Mutating a minibinder against a Flavobacteriaceae cytochrome c

The target is a cytochrome c from Flavobacteriaceae, possibly one domain of a longer protein. The site combines a helical surface with the N-terminus and a loop near the C-terminus, and a 94-residue minibinder meets it with two helices. All structures described here, and every gain, loss or tie, are computational estimates rather than measurements.

Target sequence: MDRGSKLYRKNCVVCHGKNGTGKGKRIPPLAQSDYLLNNIDKSIRGIKYGLKGEIMVNGVTYDKVMKPSGLTDPEITDIMNFILNSWDNTTETLITVETVKKVIKQ

Starting binder: MNERRARAILAHGRRVARETDPAVRRRAYELGMFQFRKMSAADQERLVGDPEHEPALRALAEAARRRARERGLPLADSSTWDRATRLLLREFGQ

This is the structural model for those sequences.
């Protein structure tokens, strides 16, 4: 959690905010996000390779391009576990480096 | 009680019990304890007091003892890890 928190602050806060609430209608929330919690593999892919196209988060449509993070598989692992367990988020899923390695570009 | 959080804590405890990779087992322990710390005192008492939860809670307690030994800390210390460890240890001692 501590490493993931530092990585989130360095790499994600500028867009998604300290509290994971996003920015208005342009940048979706991570806190209590149905998209995030129901699409963990797609969320990992977005961090790893970028995200473009329309997604729906908590009934709101977003179409902002997110660039690839440039982060390593261990760093993405730490960030994903931080995000999935922060801001009242919970999951039974444990993200491992192997989980992240299995996610390929599509 | 926050049922989703309780299920997550127990799932991570069960993962600690069966996981053979030390790095993955440590991650499961950390996530389980992180979620446990976020529960209210009343929900913590309800969670640890249920006999059906004993295997998951025992795994978390064992992992906490291992972590304390690795860091050279007494189990009675009031650090965040020691607080969570004390709650789990007291569930089986009381």
């Amino acid at each position: 959690m501590d490493r993931g928190s530092k990585l989130y602050r360095k790499n994600c806060v500028v867009c998604h905010g300290k509290n994971g609430t996003g920015k208005g209608k342009r940048i979706p929330p991570l806190a209590q996000s149905d998209y995030l919690l129901n699409n963990i593999d797609k969320s990992i892919r977005g961090i790893k390779y970028g995200l473009k196209g329309e997604i729906m988060v908590n009934g709101v449509t977003y179409d902002k391009v997110m660039k690839p993070s440039g982060l390593t598989d261990p760093e993405i692992t730490d960030i994903m576990n931080f995000i999935l367990n922060s801001w009242d988020n919970t999951t039974e899923t444990l993200i491992t480096v192997e989980t992240v390695k299995k996610v390929i570009k599509q | 009680m926050n049922e989703r959080r309780a299920r997550a804590i127990l799932a991570h405890g069960r993962r600690v019990a069966r996981e053979t990779d030390p790095a993955v087992r440590r991650r499961a322990y950390e996530l389980g304890m992180f979620q446990f710390r976020k529960m209210s005192a009343a929900d913590q008492e309800r969670l640890v007091g249920d006999p059906e939860h004993e295997p998951a809670l025992r795994a978390l307690a064992e992992a906490a003892r291992r972590r304390a030994r690795e860091r050279g800390l007494p189990l009675a210390d009031s650090s965040t890890w020691d607080r969570a460890t004390r709650l789990l240890l007291r569930e089986f001692g009381q």

The site includes target D78, N81 and N85 on the helical surface, M1 at the N-terminus, and the loop from D88 to T96. Binder helix 1 runs along that loop, while helix 2 reaches across to the helical surface and M1. Mutations are always in the binder, and each step is compared with the working design, the best one so far.

Step 1. In the modelled complex, the A28I/F34Y variant binds far less favorably than the starting design. On helix 2, A28 only grazes target L94, and F34 rests against target M1 and N85. The variant has no reliable placement on the target. Added bulk at 28 or the new hydroxyl at 34 could be responsible, and both mutations are dropped.

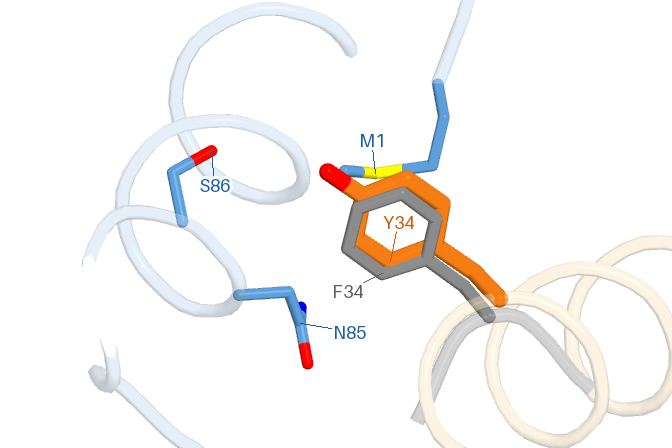
F34Y near target M1, N85 and S86, with the old side chain gray, the new one orange and target residues blue. In every panel, a dashed line is a polar contact in that particular model; the discussion ignores those that don't recur across predictions.

Step 2. For A8T/K38T, the predicted verdict is unfavorable. On helix 1, A8 hardly reaches the target loop, whereas T8 hydrogen-bonds to target T90 and the T91 backbone. On helix 2, K38 bonds to the target N85 backbone, but T38 holds no stable contact. Binder H12 and Q35 also lose bonds to the backbones of target T91 and N85, respectively. The new bonds apparently do not make up for these changes, and the pair is discarded.

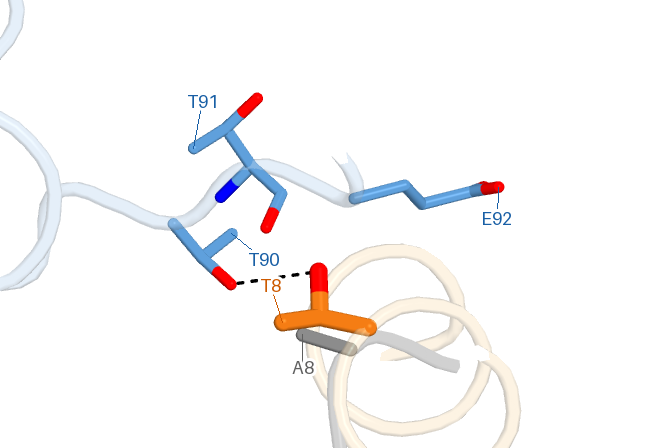
A8T beside target T90, T91 and E92.

Step 3. The R5N/A28G variant may well bind much less tightly than the working design. R5, on helix 1, forms a salt bridge with target D88 and leans on T90. Asparagine is shorter and uncharged, and glycine at 28 could destabilize helix 2. No dependable binding position emerges to separate these explanations, and neither mutation stays.

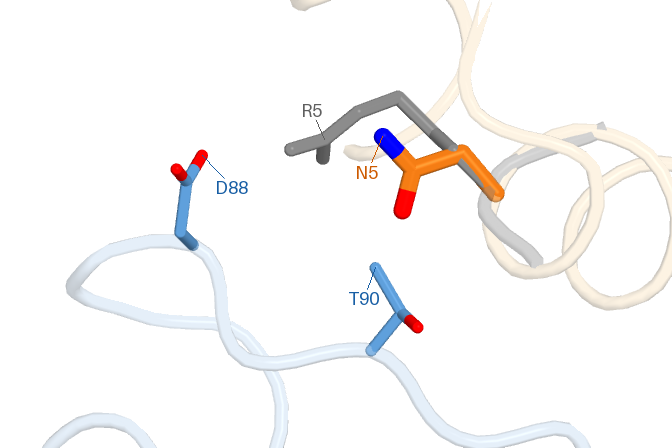
R5N near target D88 and T90, with the variant superimposed on the earlier design's pose.

Step 4. The calculations indicate that F34S/Q35W strongly disfavors complex formation. The amide of Q35, on helix 2, hydrogen-bonds to target N85 and to the backbones of N85 and N89. Tryptophan is unlikely to reproduce that pattern, while serine removes the ring lying against target M1. The model cannot place this variant with confidence, and the pair is rejected.

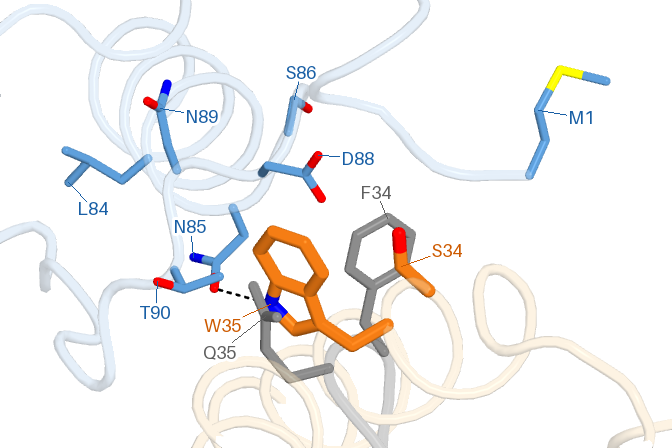
F34S/Q35W with target M1, N85, N89 and neighboring residues.

Step 5. Adding R5L/R27K is expected to make binding much weaker. L5 loses the salt bridge to target D88 and only brushes T90. On helix 2, K27 keeps the arginine's salt bridge to target D78, but loses its packing against L94 and lies near the like charge of target R3. Binder Q35 also loses its bonds to the target backbone. Any of these could contribute, and the working design is unchanged.

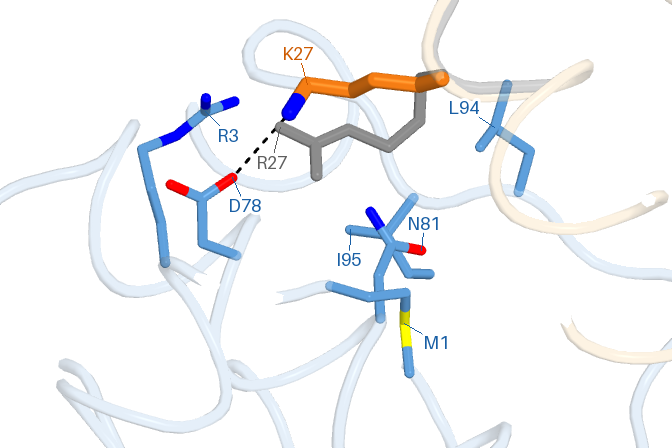
R27K among target R3, D78, N81 and L94.

Step 6. According to the prediction, the F34M variant binds worse than the working design. Methionine touches target M1 and N85 just as phenylalanine does, and only minor contacts shift elsewhere, so the contacts do not explain the loss. A rigid, flat ring may fit this surface better than a flexible chain. F34 stays.

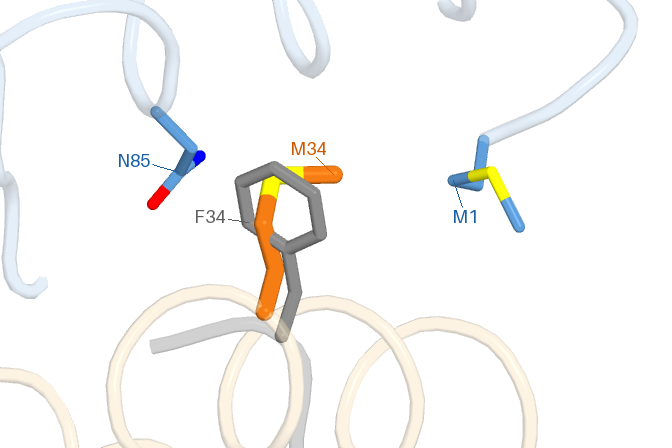
F34M beside target M1 and N85.

Step 7. In the modelled complex, the H12Y variant binds more favorably than the working design. H12, on helix 1, hydrogen-bonds to the target T91 backbone. Y12 instead bonds to target N85 and the T93 backbone, and lies against T93 and L94, although binder L31 loses its contact with L94. Tyrosine's longer reach and hydroxyl plausibly let it engage the target's helix and loop together. H12Y enters the working design.

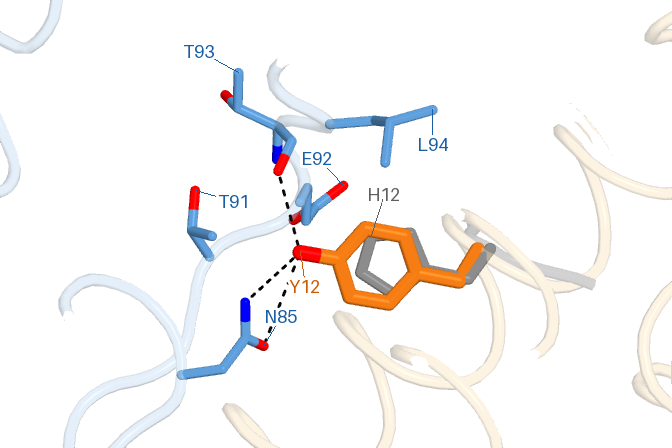
H12Y with target N85 and T91 through L94.

Step 8. For R15A/V24M, the predicted verdict is roughly neutral. A15, on helix 1, still touches target L94, and M24, on helix 2, still touches target T96. Nearby, binder E19 gains contact with L94 as binder R27 loses it. Both positions may be tolerant, or the two effects may cancel. The pair is not carried forward.

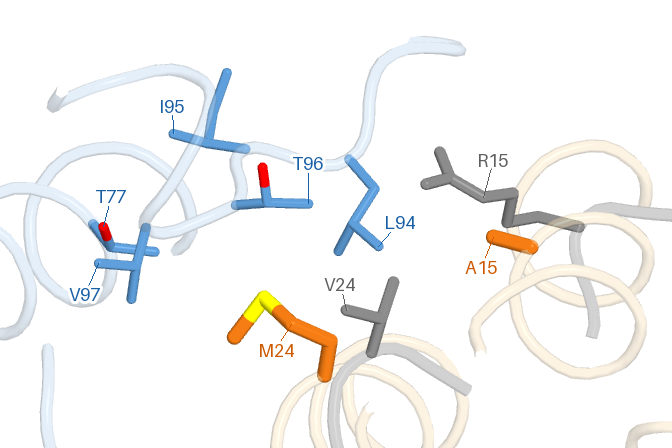
R15A/V24M near target L94, T96 and V97.

Step 9. Taken alone, Q35M may well make binding far weaker. Methionine is similar in length to glutamine but lacks the amide that bonds to target N85 and the N89 backbone, and the variant finds no convincing position on the target. With just one residue changed, this suggests that the polar group anchors helix 2, which also fits step 4. Q35 stays.

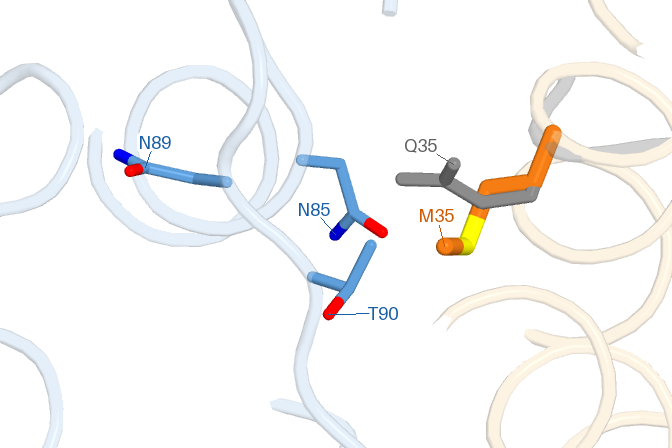
Q35M near target N85, N89 and T90, with the variant superimposed on the earlier design's pose.

Step 10. The calculations indicate that R4M disfavors complex formation. In the working design, R4 on helix 1 makes a salt bridge with target D88 and a hydrogen bond to T90. M4 merely skims T90. This acidic, polar stretch of loop seems to prefer a charged hydrogen-bond donor, and R4 is retained.

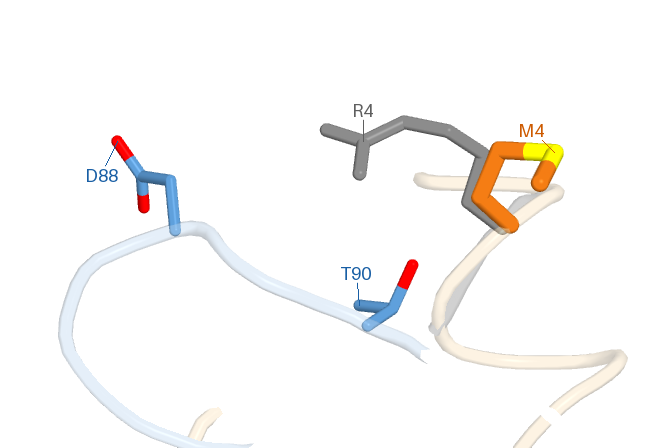
R4M beside target D88 and T90.

Step 11. Adding R7K/A28L is expected to make binding much weaker. R7, on helix 1, pairs with target E92. Lysine keeps the charge but offers less reach and fewer ways to hydrogen-bond, while leucine adds bulk near target L94. The variant cannot be positioned reliably and is dropped. Every change at 28 has fared badly, but always alongside another mutation, so the role of A28 is unresolved.

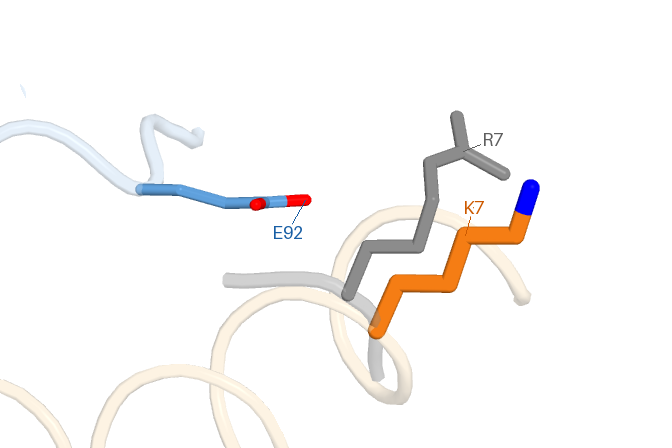
R7K next to target E92.

Step 12. According to the prediction, the L31K variant binds far worse than the working design. L31, on helix 2, sits against target M1 and N81, and with lysine there the model gives no trustworthy arrangement of the complex. A likely reason is the cost of burying a charge where a nonpolar side chain fits. L31 stays.

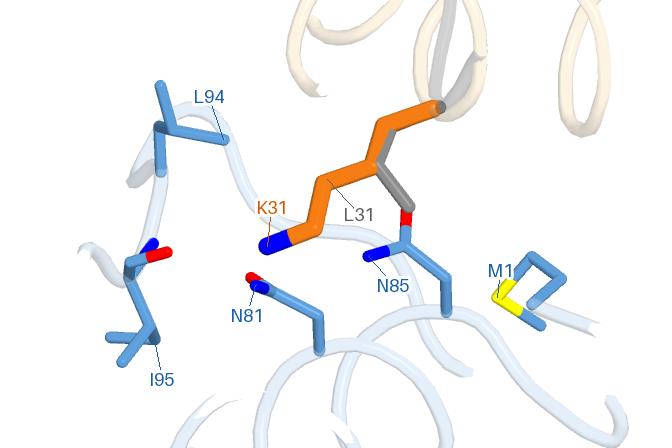
L31K near target M1, N81 and N85, with the variant superimposed on the earlier design's pose.

Step 13. In the modelled complex, the Y12R/R27K variant binds much less favorably than the working design. R12 hydrogen-bonds to the target backbone at T91, E92 and T93, but gives up the tyrosine's bond to N85 and its packing on the loop. K27 keeps the salt bridge to target D78 while losing contact with T77 and L94. Backbone bonds may be a poor substitute for the lost packing, though neither mutation can be singled out. Both are discarded.

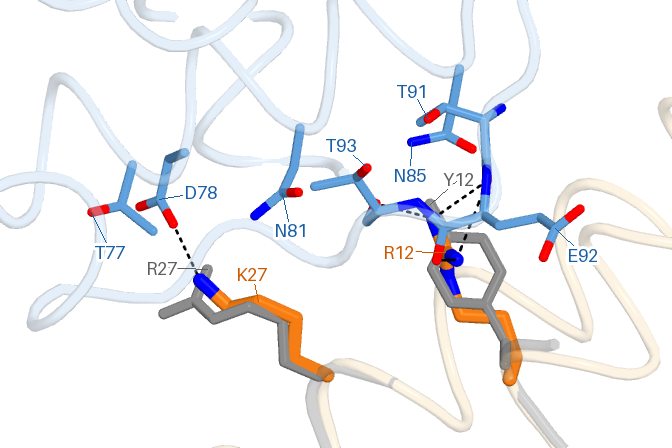
Y12R/R27K with target T77, D78, N85 and T91 through T93.

Step 14. For V24D/K38E, the predicted verdict is favorable. D24 touches target T96 as valine does. K38, which in the working design bonds to the target W87 backbone, becomes a glutamate with no lasting contact. Binder L31 gains contact with target N85, while binder F34 loses it and binder R27 leaves target L94. These contacts do not explain the gain. The added negative charge might suit this lysine-rich target, but that is conjecture. Both mutations join the working design.

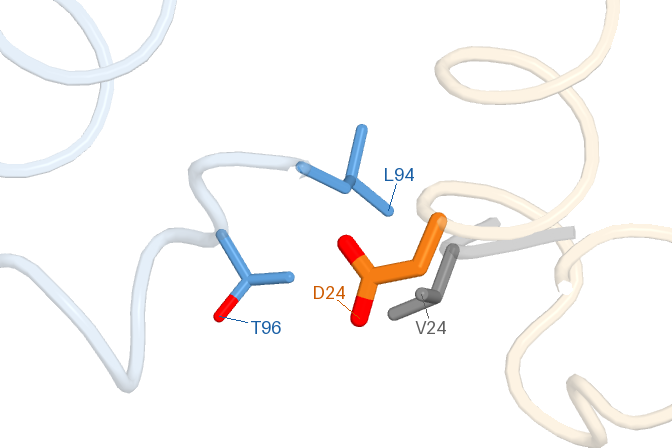
V24D beside target L94 and T96.

Step 15. The Y12R/E30R variant may well bind far less tightly than the working design. It removes the tyrosine that links target N85 to the loop. It also puts a positive charge on helix 2 where E30 lightly touches target M1 and R3, so repulsion from R3 is possible. With no credible placement, the causes cannot be separated, and the pair is dropped.

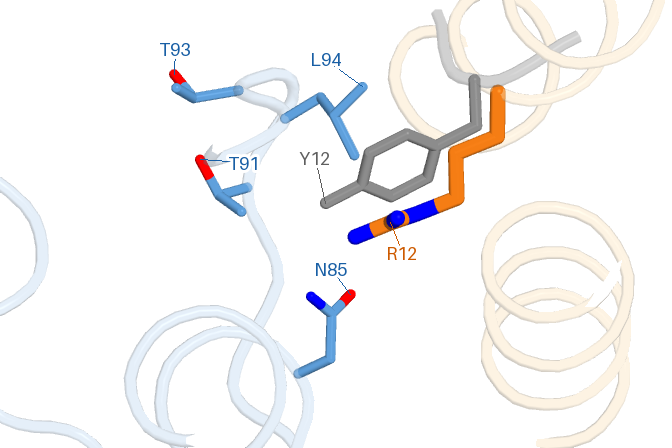
Y12R near target N85, T91, T93 and L94, with the variant superimposed on the earlier design's pose.

Step 16. The calculations indicate that Y12L disfavors complex formation. Leucine makes only glancing contact with target T91 and L94, and the hydrogen bonds to N85 and the T93 backbone disappear. Nonpolar bulk alone appears insufficient here, so Y12 stays.

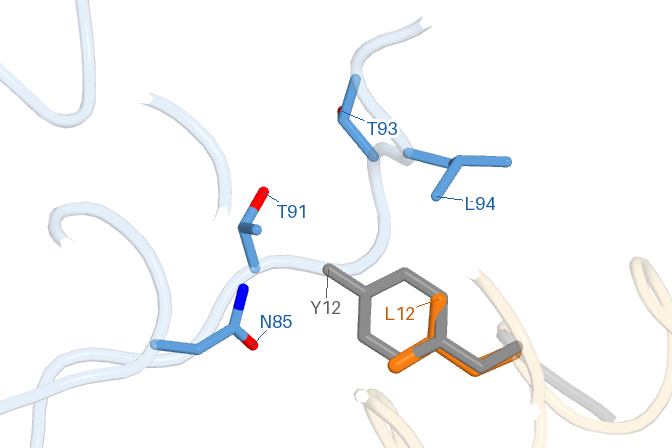
Y12L with target N85, T91, T93 and L94.

The best design overall carries H12Y/V24D/K38E. It is predicted to bind better than the start, with a confidently modelled interface.

Final binder: MNERRARAILAYGRRVARETDPADRRRAYELGMFQFREMSAADQERLVGDPEHEPALRALAEAARRRARERGLPLADSSTWDRATRLLLREFGQ

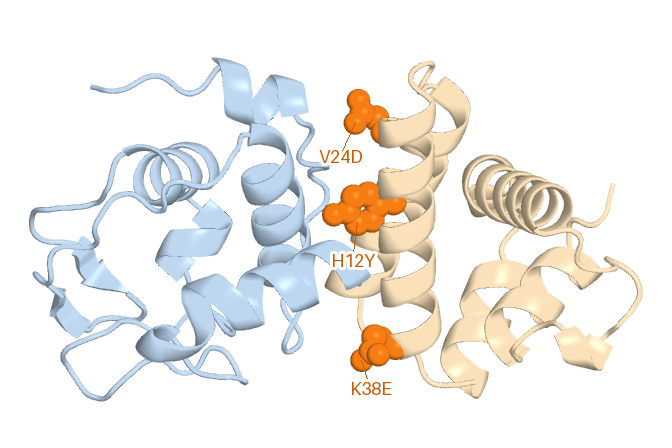
The final complex, with the target pale blue, the binder pale orange and side chains that differ from the start as orange spheres.

On binder helix 1, the predictions favor tyrosine at 12, reaching target N85 while packing against T93 and L94. Histidine and leucine do less well, as do both pairs containing arginine there. They also favor arginines at 4, 5 and 7, facing target D88, T90 and E92, although only position 4 is tested alone.

On helix 2, they favor a nonpolar leucine at 31 against target M1 and N81, an aromatic phenylalanine at 34 against M1, and a glutamine amide at 35 for target N85 and the N89 backbone. They argue against lysine at 31 and methionine at 34 or 35. R27 and A28 are prudent to keep, though the evidence comes only from paired mutations and the final model lacks the R27 salt bridge to target D78. Positions 15, 24 and 38 look more permissive, with acidic residues at 24 and 38 favored as a pair.